Mutating an antibody Fv against ribosomal protein uL29

The target is the bacterial large ribosomal subunit protein uL29: MADKKNSSSAKMEDMRTKTDDQLETDLGDLKKEAFNLRFQAATNQLEKPSRMREVRRTIAQIKTLQTERAKAAAAEKA

The starting antibody, numbered sequentially along VH and VL separately, is: VH: QITLKESGPTLVKPTQTLTLTCTVSGFSLTENSVHWIRQPPGKALEWLGVIFHNDEEDYNAAFMSRLTITKDNSKNQVVLTMNNMDPVDTATYYCARMTEEGTGLDYWGQGTLVTVSS VL: DIQMTQSPSSLSASVGDRVTITCKASQDIFLETAWYQQKPGKAPKLLIYDGNDRFTGVPDRFSGSGYGTDFTFTISSLQPEDIATYFCQQDSLGRLTFGQGTKLEIK

Computed backbone of the complex, before any changes:
């Protein structure tokens, strides 16, 4: 039986199927969630530290993908 | 137009209590957090504390025993109270707003220099 | 407490130079940094937030980058009006800390 490992590569592959508009909407929603989680952390009300890490990581992944798409678009015009 | 302005005494004697008021305009204290920051002359910025949209507070551990931040949402005022002032507390005191969608203090008051001396 | 160690403490450069300032966080703060410009006698002004987002009205010669613990602020082509002290700041857990500042002078 082969043991498959989950990775951030699989999550990135799922994100690559989204349109630019979908990524921008997701980014905005995640930033709002991150703001609320930071508020909860500051007031000792944070119940799910793992969700806070996940949200922050996902924000960074979306920004990376947006930068890659912007570079690819610039290269096609050249 | 978003503004913040600090007001209060500019000269305080050692052991006295400092009270500074931040008057805000162009945004709601029920939707935004306001921070207090100070800067001793020629030195780095020091974060003092925050009051959040829902009136909860947090403080720099180094100052928490002598700081209180309160606000009045209807008067657009945030108040810093700092007990037992010492000459090392001489600084310019700022209030500032946290951005609505990220991590950064997007609007600052002009600051008020508070001198603590005999 | 999360410490922000900023370097260099001072920097002298010519108009047109590329200027780089760094901040190192004592623990993982993801993208949660901001960069400020402060001119003498004035309050700080926000330039960069969320690691690499430019605040409204900030010229595109100013940029930020980094993730985790190592962050870089860059002025791609220094202008005379960029004489100031620059600060980094973190807000990873709702408590802010600032770097020590970098005084930027023009030769």
């Amino acid at each position: 039986m082969a043991d498959k490992k989950n990775s951030s590569s699989a999550k990135m592959e799922d994100m690559r199927t989204k349109t630019d508009d979908q990524l921008e909407t997701d980014l905005g929603d995640l930033k709002k969630e991150a703001f609320n989680l930071r508020f909860q952390a500051a007031t000792n009300q944070l119940e799910k530290p793992s969700r806070m890490r996940e949200v922050r990581r996902t924000i960074a992944q979306i920004k990376t993908l947006q930068t890659e798409r912007a570079k690819a678009a610039a290269a096609e015009k050249a | 137009q978003i503004t913040l302005k600090e007001s209060g005494p500019t000269l305080v004697k050692p052991t006295q209590t400092l009270t500074l008021t931040c008057t805000v305009s162009g945004f709601s204290l029920t939707e935004n957090s306001v921070h207090w920051i100070r800067q001793p002359p020629g030195k780095a910025l020091e974060w003092l504390g925050v009051i959040f949209h829902n009136d909860e507070e947090d403080y720099n551990a180094a100052f928490m025993s002598r700081l209180t931040i309160t606000k009045d949402n209807s008067k657009n005022q945030v108040v810093l109270t700092m007990n037992n002032m010492d000459p090392v507390d001489t600084a310019t005191y700022y209030c500032a707003r946290m951005t609505e969608e990220g991590t950064g203090l997007d609007y600052w008051g002009q600051g008020t220099l508070v001198t603590v001396s005999s | 407490d999360i410490q922000m160690t900023q370097s260099p403490s001072s920097l002298s450069a010519s108009v047109g130079d590329r200027v780089t300032i760094t901040c190192k966080a004592s623990q993982d703060i993801f993208l949660e940094t901001a960069w400020y410009q402060q001119k003498p006698g004035k309050a700080p002004k926000l330039l960069i937030y969320d690691g690499n987002d430019r605040f409204t009205g900030v010229p595109d010669r100013f940029s930020g980058s980094g993730y985790g613990t190592d962050f870089t602020f860059t002025i791609s082509s220094l202008q005379p009006e960029d004489i100031a002290t620059y600060f980094c700041q973190q807000d990873s857990l709702g408590r802010l800390t600032f770097g020590q500042g970098t005084k930027l002078e023009i030769k």

Every structure and outcome here comes from comparing computer predictions, not from measurement.

Do VL F30Y and VL D53Q make a better binder? VL F30 rests against target R53 and R56, while VL D53 forms salt bridges with target K31 and K63. No, the predicted binder is far poorer and has no reliable pose. Losing the negative charge may matter, but either mutation could be responsible.

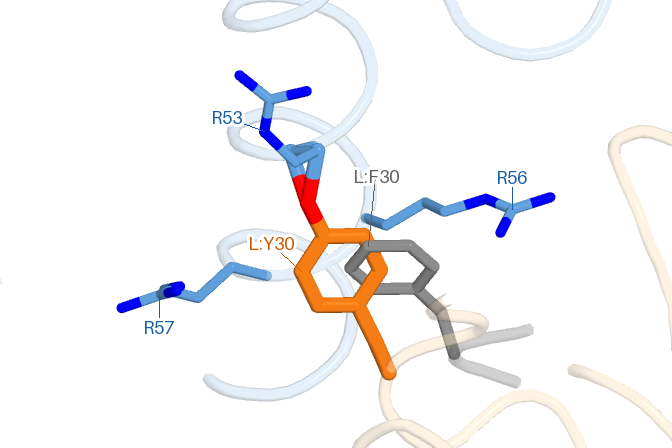
VL F30Y beside target R53, R56 and R57, with the old side chain gray, the new one orange and target residues blue. Only one of the repeated predictions is pictured each time, with dashes for its possible hydrogen bonds; the discussion ignores those that don't recur across predictions.

Is VH E101D with VL G94A beneficial, detrimental or neutral? VH E101 only grazes target K31, and VL G94 grazes target R38 and A42. Detrimental, by prediction. The new pose is uncertain, and such faint original contacts do not explain the decline.

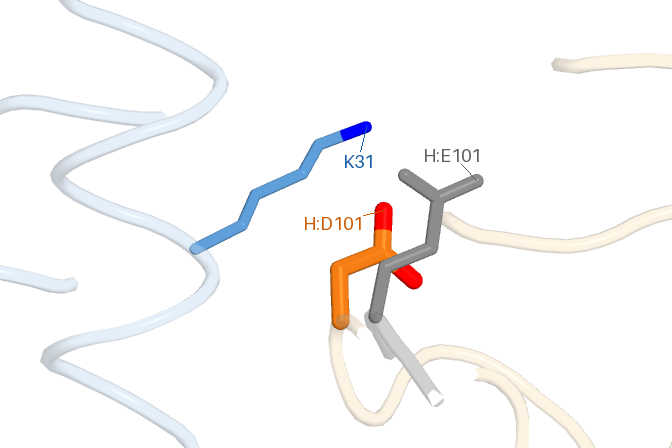
VH E101D near target K31.

Does VL F30R, replacing the ring against target R53 and R56, strengthen binding? No, predicted binding gets much weaker, with no dependable pose. A positive side chain is probably repelled by these arginines.

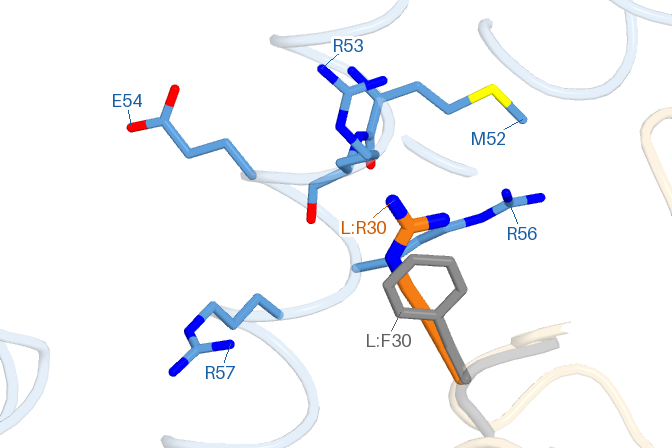
VL F30R overlaid on the earlier pose, with target M52, R53, E54, R56 and R57.

What is the verdict on VH D58W with VL D50Y? VH D58 scarcely reaches target A42, while VL D50 has a salt bridge to target K31 and a backbone hydrogen bond with K63. Neutral in the prediction, so neither is kept. The tryptophan meets target F39, A42 and T43. The tyrosine lies against target K31 and I59, hydrogen-bonds to R38 and keeps the backbone bond. Losses may offset these gains: the salt bridge goes, VH F52 leaves target A42 and T43, and VH E56 loses its bond to target Q45.

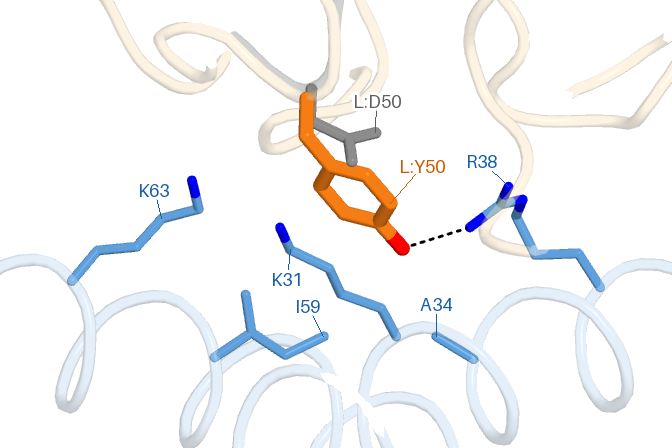
VL D50Y among target K31, A34, R38, I59 and K63.

Would VL N52F, replacing an asparagine that hydrogen-bonds to target K63, be worth keeping? No, computed binding declines sharply, and the antibody cannot be placed with confidence. Phenylalanine's side chain cannot accept that bond, and its bulk may fit poorly.

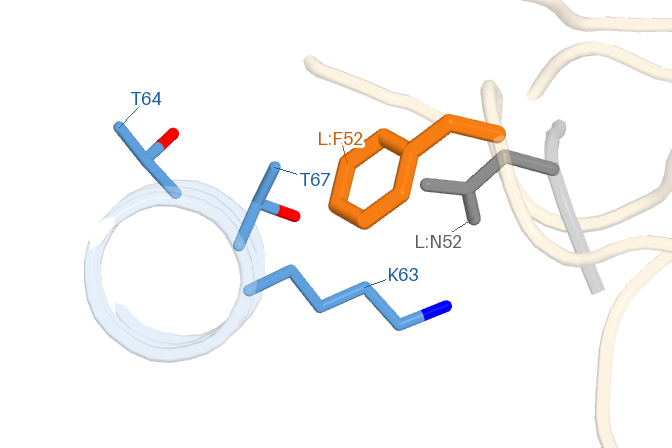
VL N52F near target K63, T64 and T67.

Is a version with VH H53F and VL E32N the better binder? VH H53 touches target F39, and VL E32 forms salt bridges with target R38 and R56. No, it is predicted to be far poorer, with no trustworthy pose. Removing the charge that pairs with these arginines is a plausible cause, though this round cannot separate the mutations.

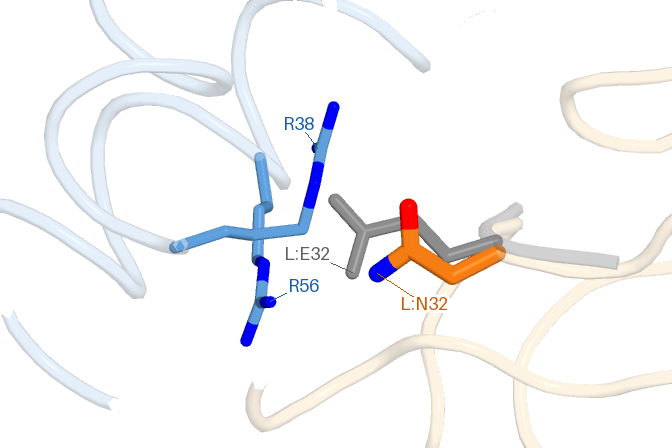
VL E32N overlaid on the earlier pose, with target R38 and R56.

Do VL D50K and VL D53E help, hurt or change nothing? Both aspartates pair with target K31, and VL D53 also pairs with target K63. They hurt predicted binding badly and leave the pose unresolved. Since glutamate preserves the charge, a new lysine facing target lysines seems the likelier culprit, but the longer acid could also contribute.

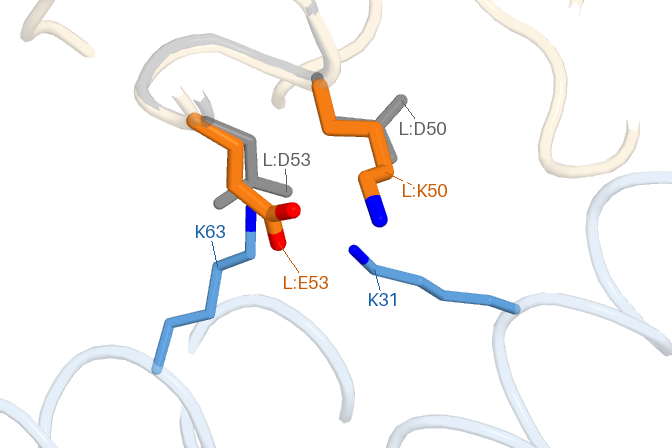
VL D50K and VL D53E overlaid on the earlier pose, with target K31 and K63.

Does VL D53Y with VL L93E tighten binding? The aspartate bridges target K31 and K63, and the leucine sits against target M52. No, modelled binding is much weaker, and the new contacts are uncertain. Either removing a charge beside lysines or adding one beside a greasy methionine could be costly.

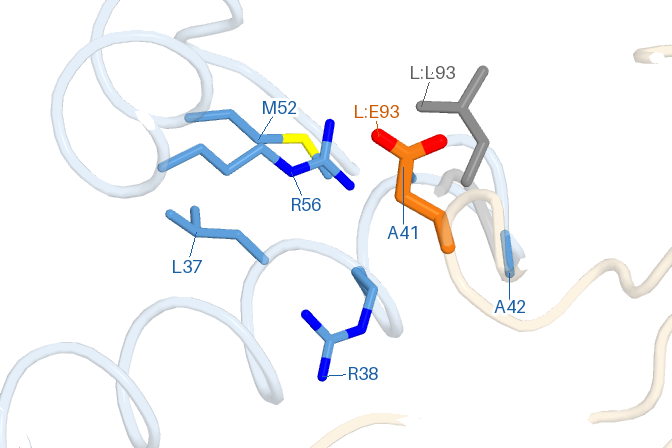
VL L93E overlaid on the earlier pose, near target R38, A41, A42, M52 and R56.

How does VH H53V fare, replacing the histidine against target F39? It is detrimental in the prediction, without a reliable pose. A short, branched valine probably cannot meet that phenylalanine as a ring can.

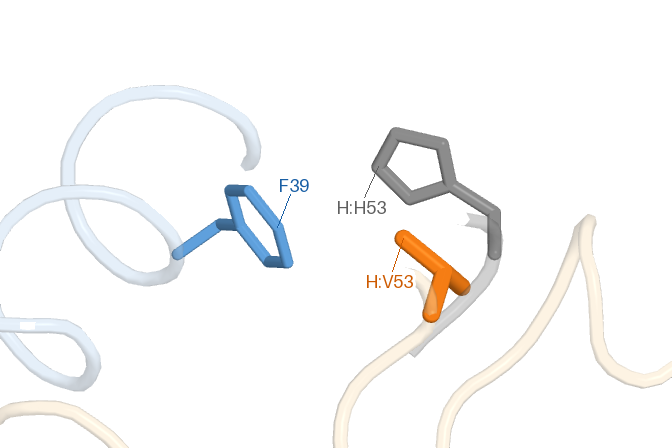
VH H53V beside target F39.

Is VL D53G, at the aspartate that pairs with target K31 and K63, worth adopting? No, expected binding falls steeply, and no clear pose emerges. This round isolates the position and suggests that its salt bridges matter, although glycine may also loosen the loop. The starting sequence remains the working design.

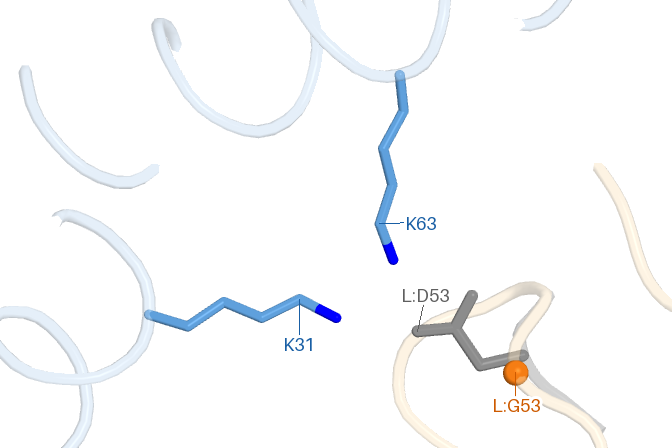
VL D53G beside target K31 and K63.

Do VH E101Y and VH T103V give a better binder? The glutamate only brushes target K31, and the threonine leans on target R38. Yes, the predicted binder is better, and both mutations enter the working design. The tyrosine lies against target K31, K32 and F35, the valine keeps the R38 contact, and VH E56 now reaches target F39. A ring covering phenylalanine and the lysines' hydrocarbon stems could explain the gain, though the valine may share the credit.

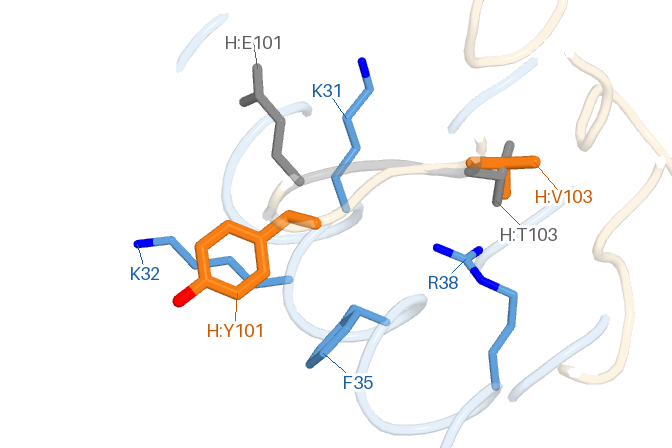
VH E101Y and VH T103V with target K31, K32, F35 and R38.

Is VH D58A with VH G102A beneficial, detrimental or neutral? VH D58 hardly meets target A42, while the VH G102 backbone hydrogen-bonds to target R38. Strongly beneficial, by prediction, so both join the working design. VH A58 settles against target A42, while VH A102 only skims target F35 and R38, without the backbone bond. VL F30 gains target R57, VL L93 gains target A41, and VL R95 hydrogen-bonds to the target A42 backbone. Meanwhile VH E56 loses a hydrogen bond to target T43, and VH Y101 leaves target K31. The antibody may be seating itself better overall, but neither mutation can be credited alone.

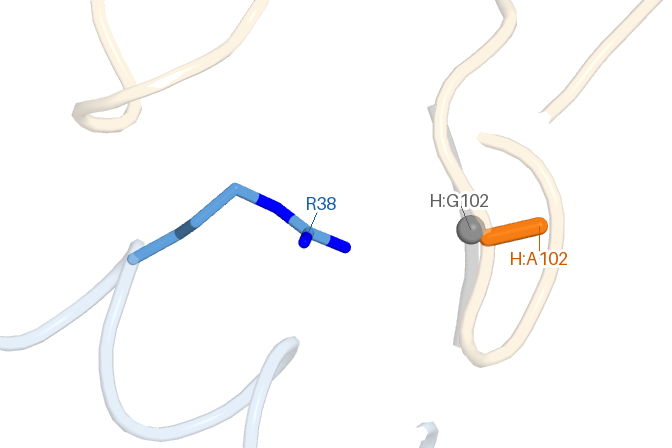
VH G102A beside target R38.

Does VH F52Y, adding a hydroxyl to the ring against target F39, A42 and T43, strengthen binding? No, predicted binding stays about the same, and phenylalanine remains. The tyrosine holds target F39 and T43 but loses A42, and its hydroxyl appears to add nothing useful.

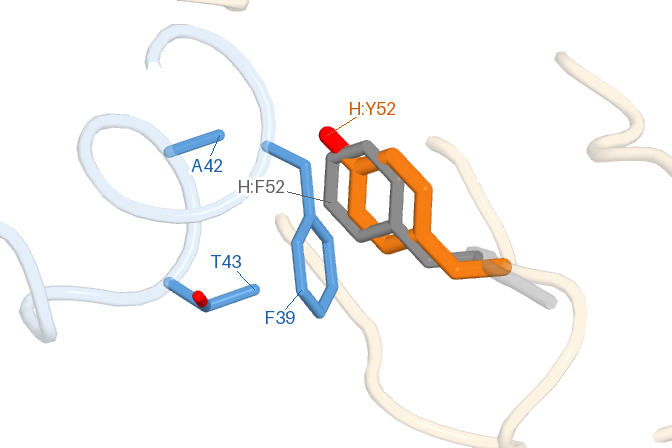
VH F52Y with target F39, A42 and T43.

What is the verdict on VL F30E with VL E32Y? VL F30 now covers target R53, R56 and R57, and VL E32 pairs with target R38 and R56. Severely detrimental in the prediction. The new glutamate forms a salt bridge with target R56, but both new residues touch only that arginine. VH Y101 also loses target F35, and VH V103 loses target R38. The ring and the acid apparently cannot trade places.

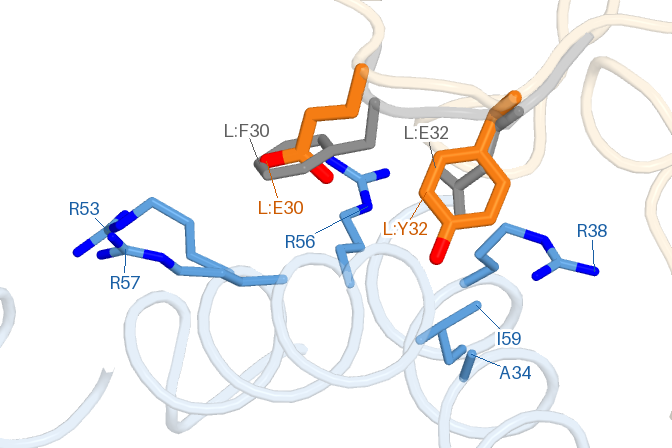
VL E32Y and VL F30E near target R38, R53, R56 and R57.

Would VL D28K, reversing a charge that just brushes target R56, be worth keeping? Not especially, as computed binding barely changes. The lysine finds no lasting contact, which suggests a peripheral position. VL E32 loses its salt bridge to target R38 and VL L93 leaves target M52, and the contacts do not explain why this costs so little.

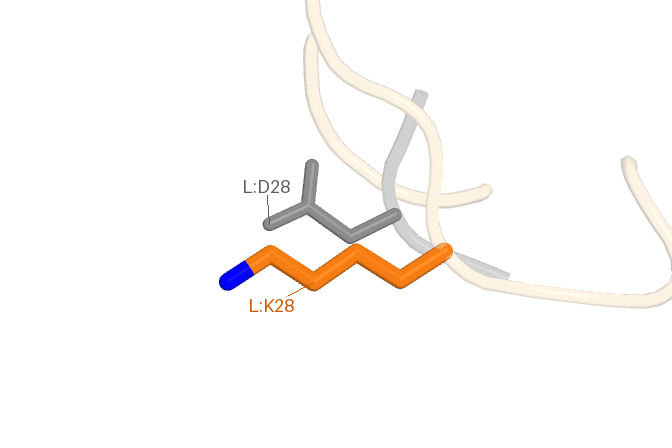
VL D28K, with no target residue close enough to draw.

Do VL E32D and VL R95M improve on the working design? The glutamate pairs with target R38 and R56, and the arginine hydrogen-bonds to the target A42 backbone. No, the designs are predicted to be on par, so neither mutation is kept. Aspartate retains the salt bridges, and methionine rests against target A42. Charge seems to matter more than length at VL 32.

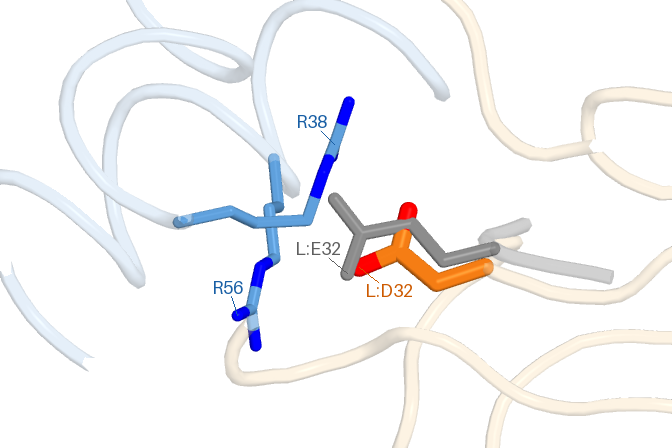
VL E32D with target R38 and R56.

Is VH H53W, replacing the histidine that touches target F39, helpful, harmful or neutral? Helpful, by prediction, and it joins the working design. The tryptophan spans target F35 and F39, and VH M98 now meets target F35 too. The broader ring probably covers this aromatic patch more fully.

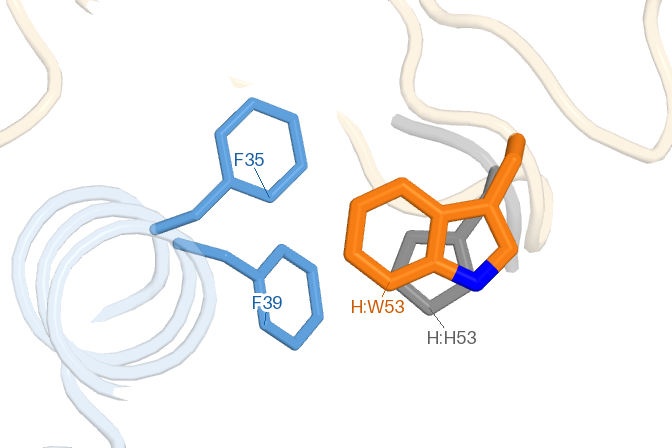
VH H53W with target F35 and F39.

The best design carries VH H53W, D58A, E101Y, G102A and T103V, with VL unchanged. It has a confidently modelled interface and is predicted to bind far better than the start: VH: QITLKESGPTLVKPTQTLTLTCTVSGFSLTENSVHWIRQPPGKALEWLGVIFWNDEEAYNAAFMSRLTITKDNSKNQVVLTMNNMDPVDTATYYCARMTEYAVGLDYWGQGTLVTVSS VL: DIQMTQSPSSLSASVGDRVTITCKASQDIFLETAWYQQKPGKAPKLLIYDGNDRFTGVPDRFSGSGYGTDFTFTISSLQPEDIATYFCQQDSLGRLTFGQGTKLEIK

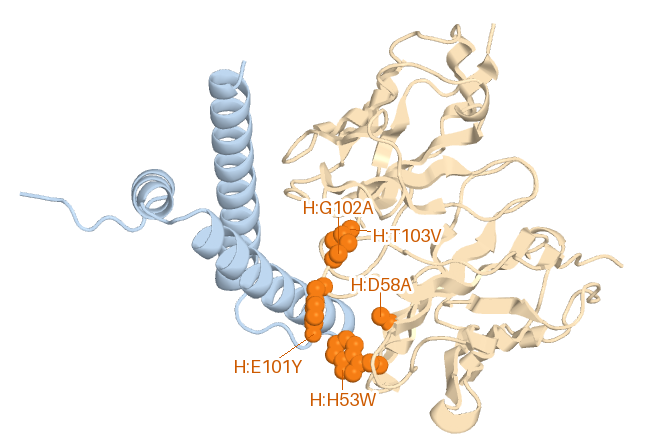
The whole final complex, with the target pale blue, the binder pale orange and side chains that differ from the start as orange spheres.

Against this target, the predictions favor acids facing its basic residues: glutamate or aspartate at VL 32 for target R38 and R56, and VL D53 for target K31 and K63. Nearby, they favor keeping the polar VL N52 and the ring of VL F30 across the target's arginines. VL D50 also pairs with target K31, though tyrosine is tolerated there alongside VH D58W.

Around target F35 and F39, they favor aromatic side chains, with tryptophan at VH 53 and phenylalanine or tyrosine at VH 52. VH Y101 with V103, and small alanines at VH 58 and 102, are favored as pairs. They argue against positive charge at VL 30, a bulky nonpolar ring at VL 52, glycine at VL 53 and valine at VH 53. Lysine at VL 50, an uncharged VL 32 and an acid in place of the nonpolar VL L93 also look risky, though that evidence comes only from paired mutations.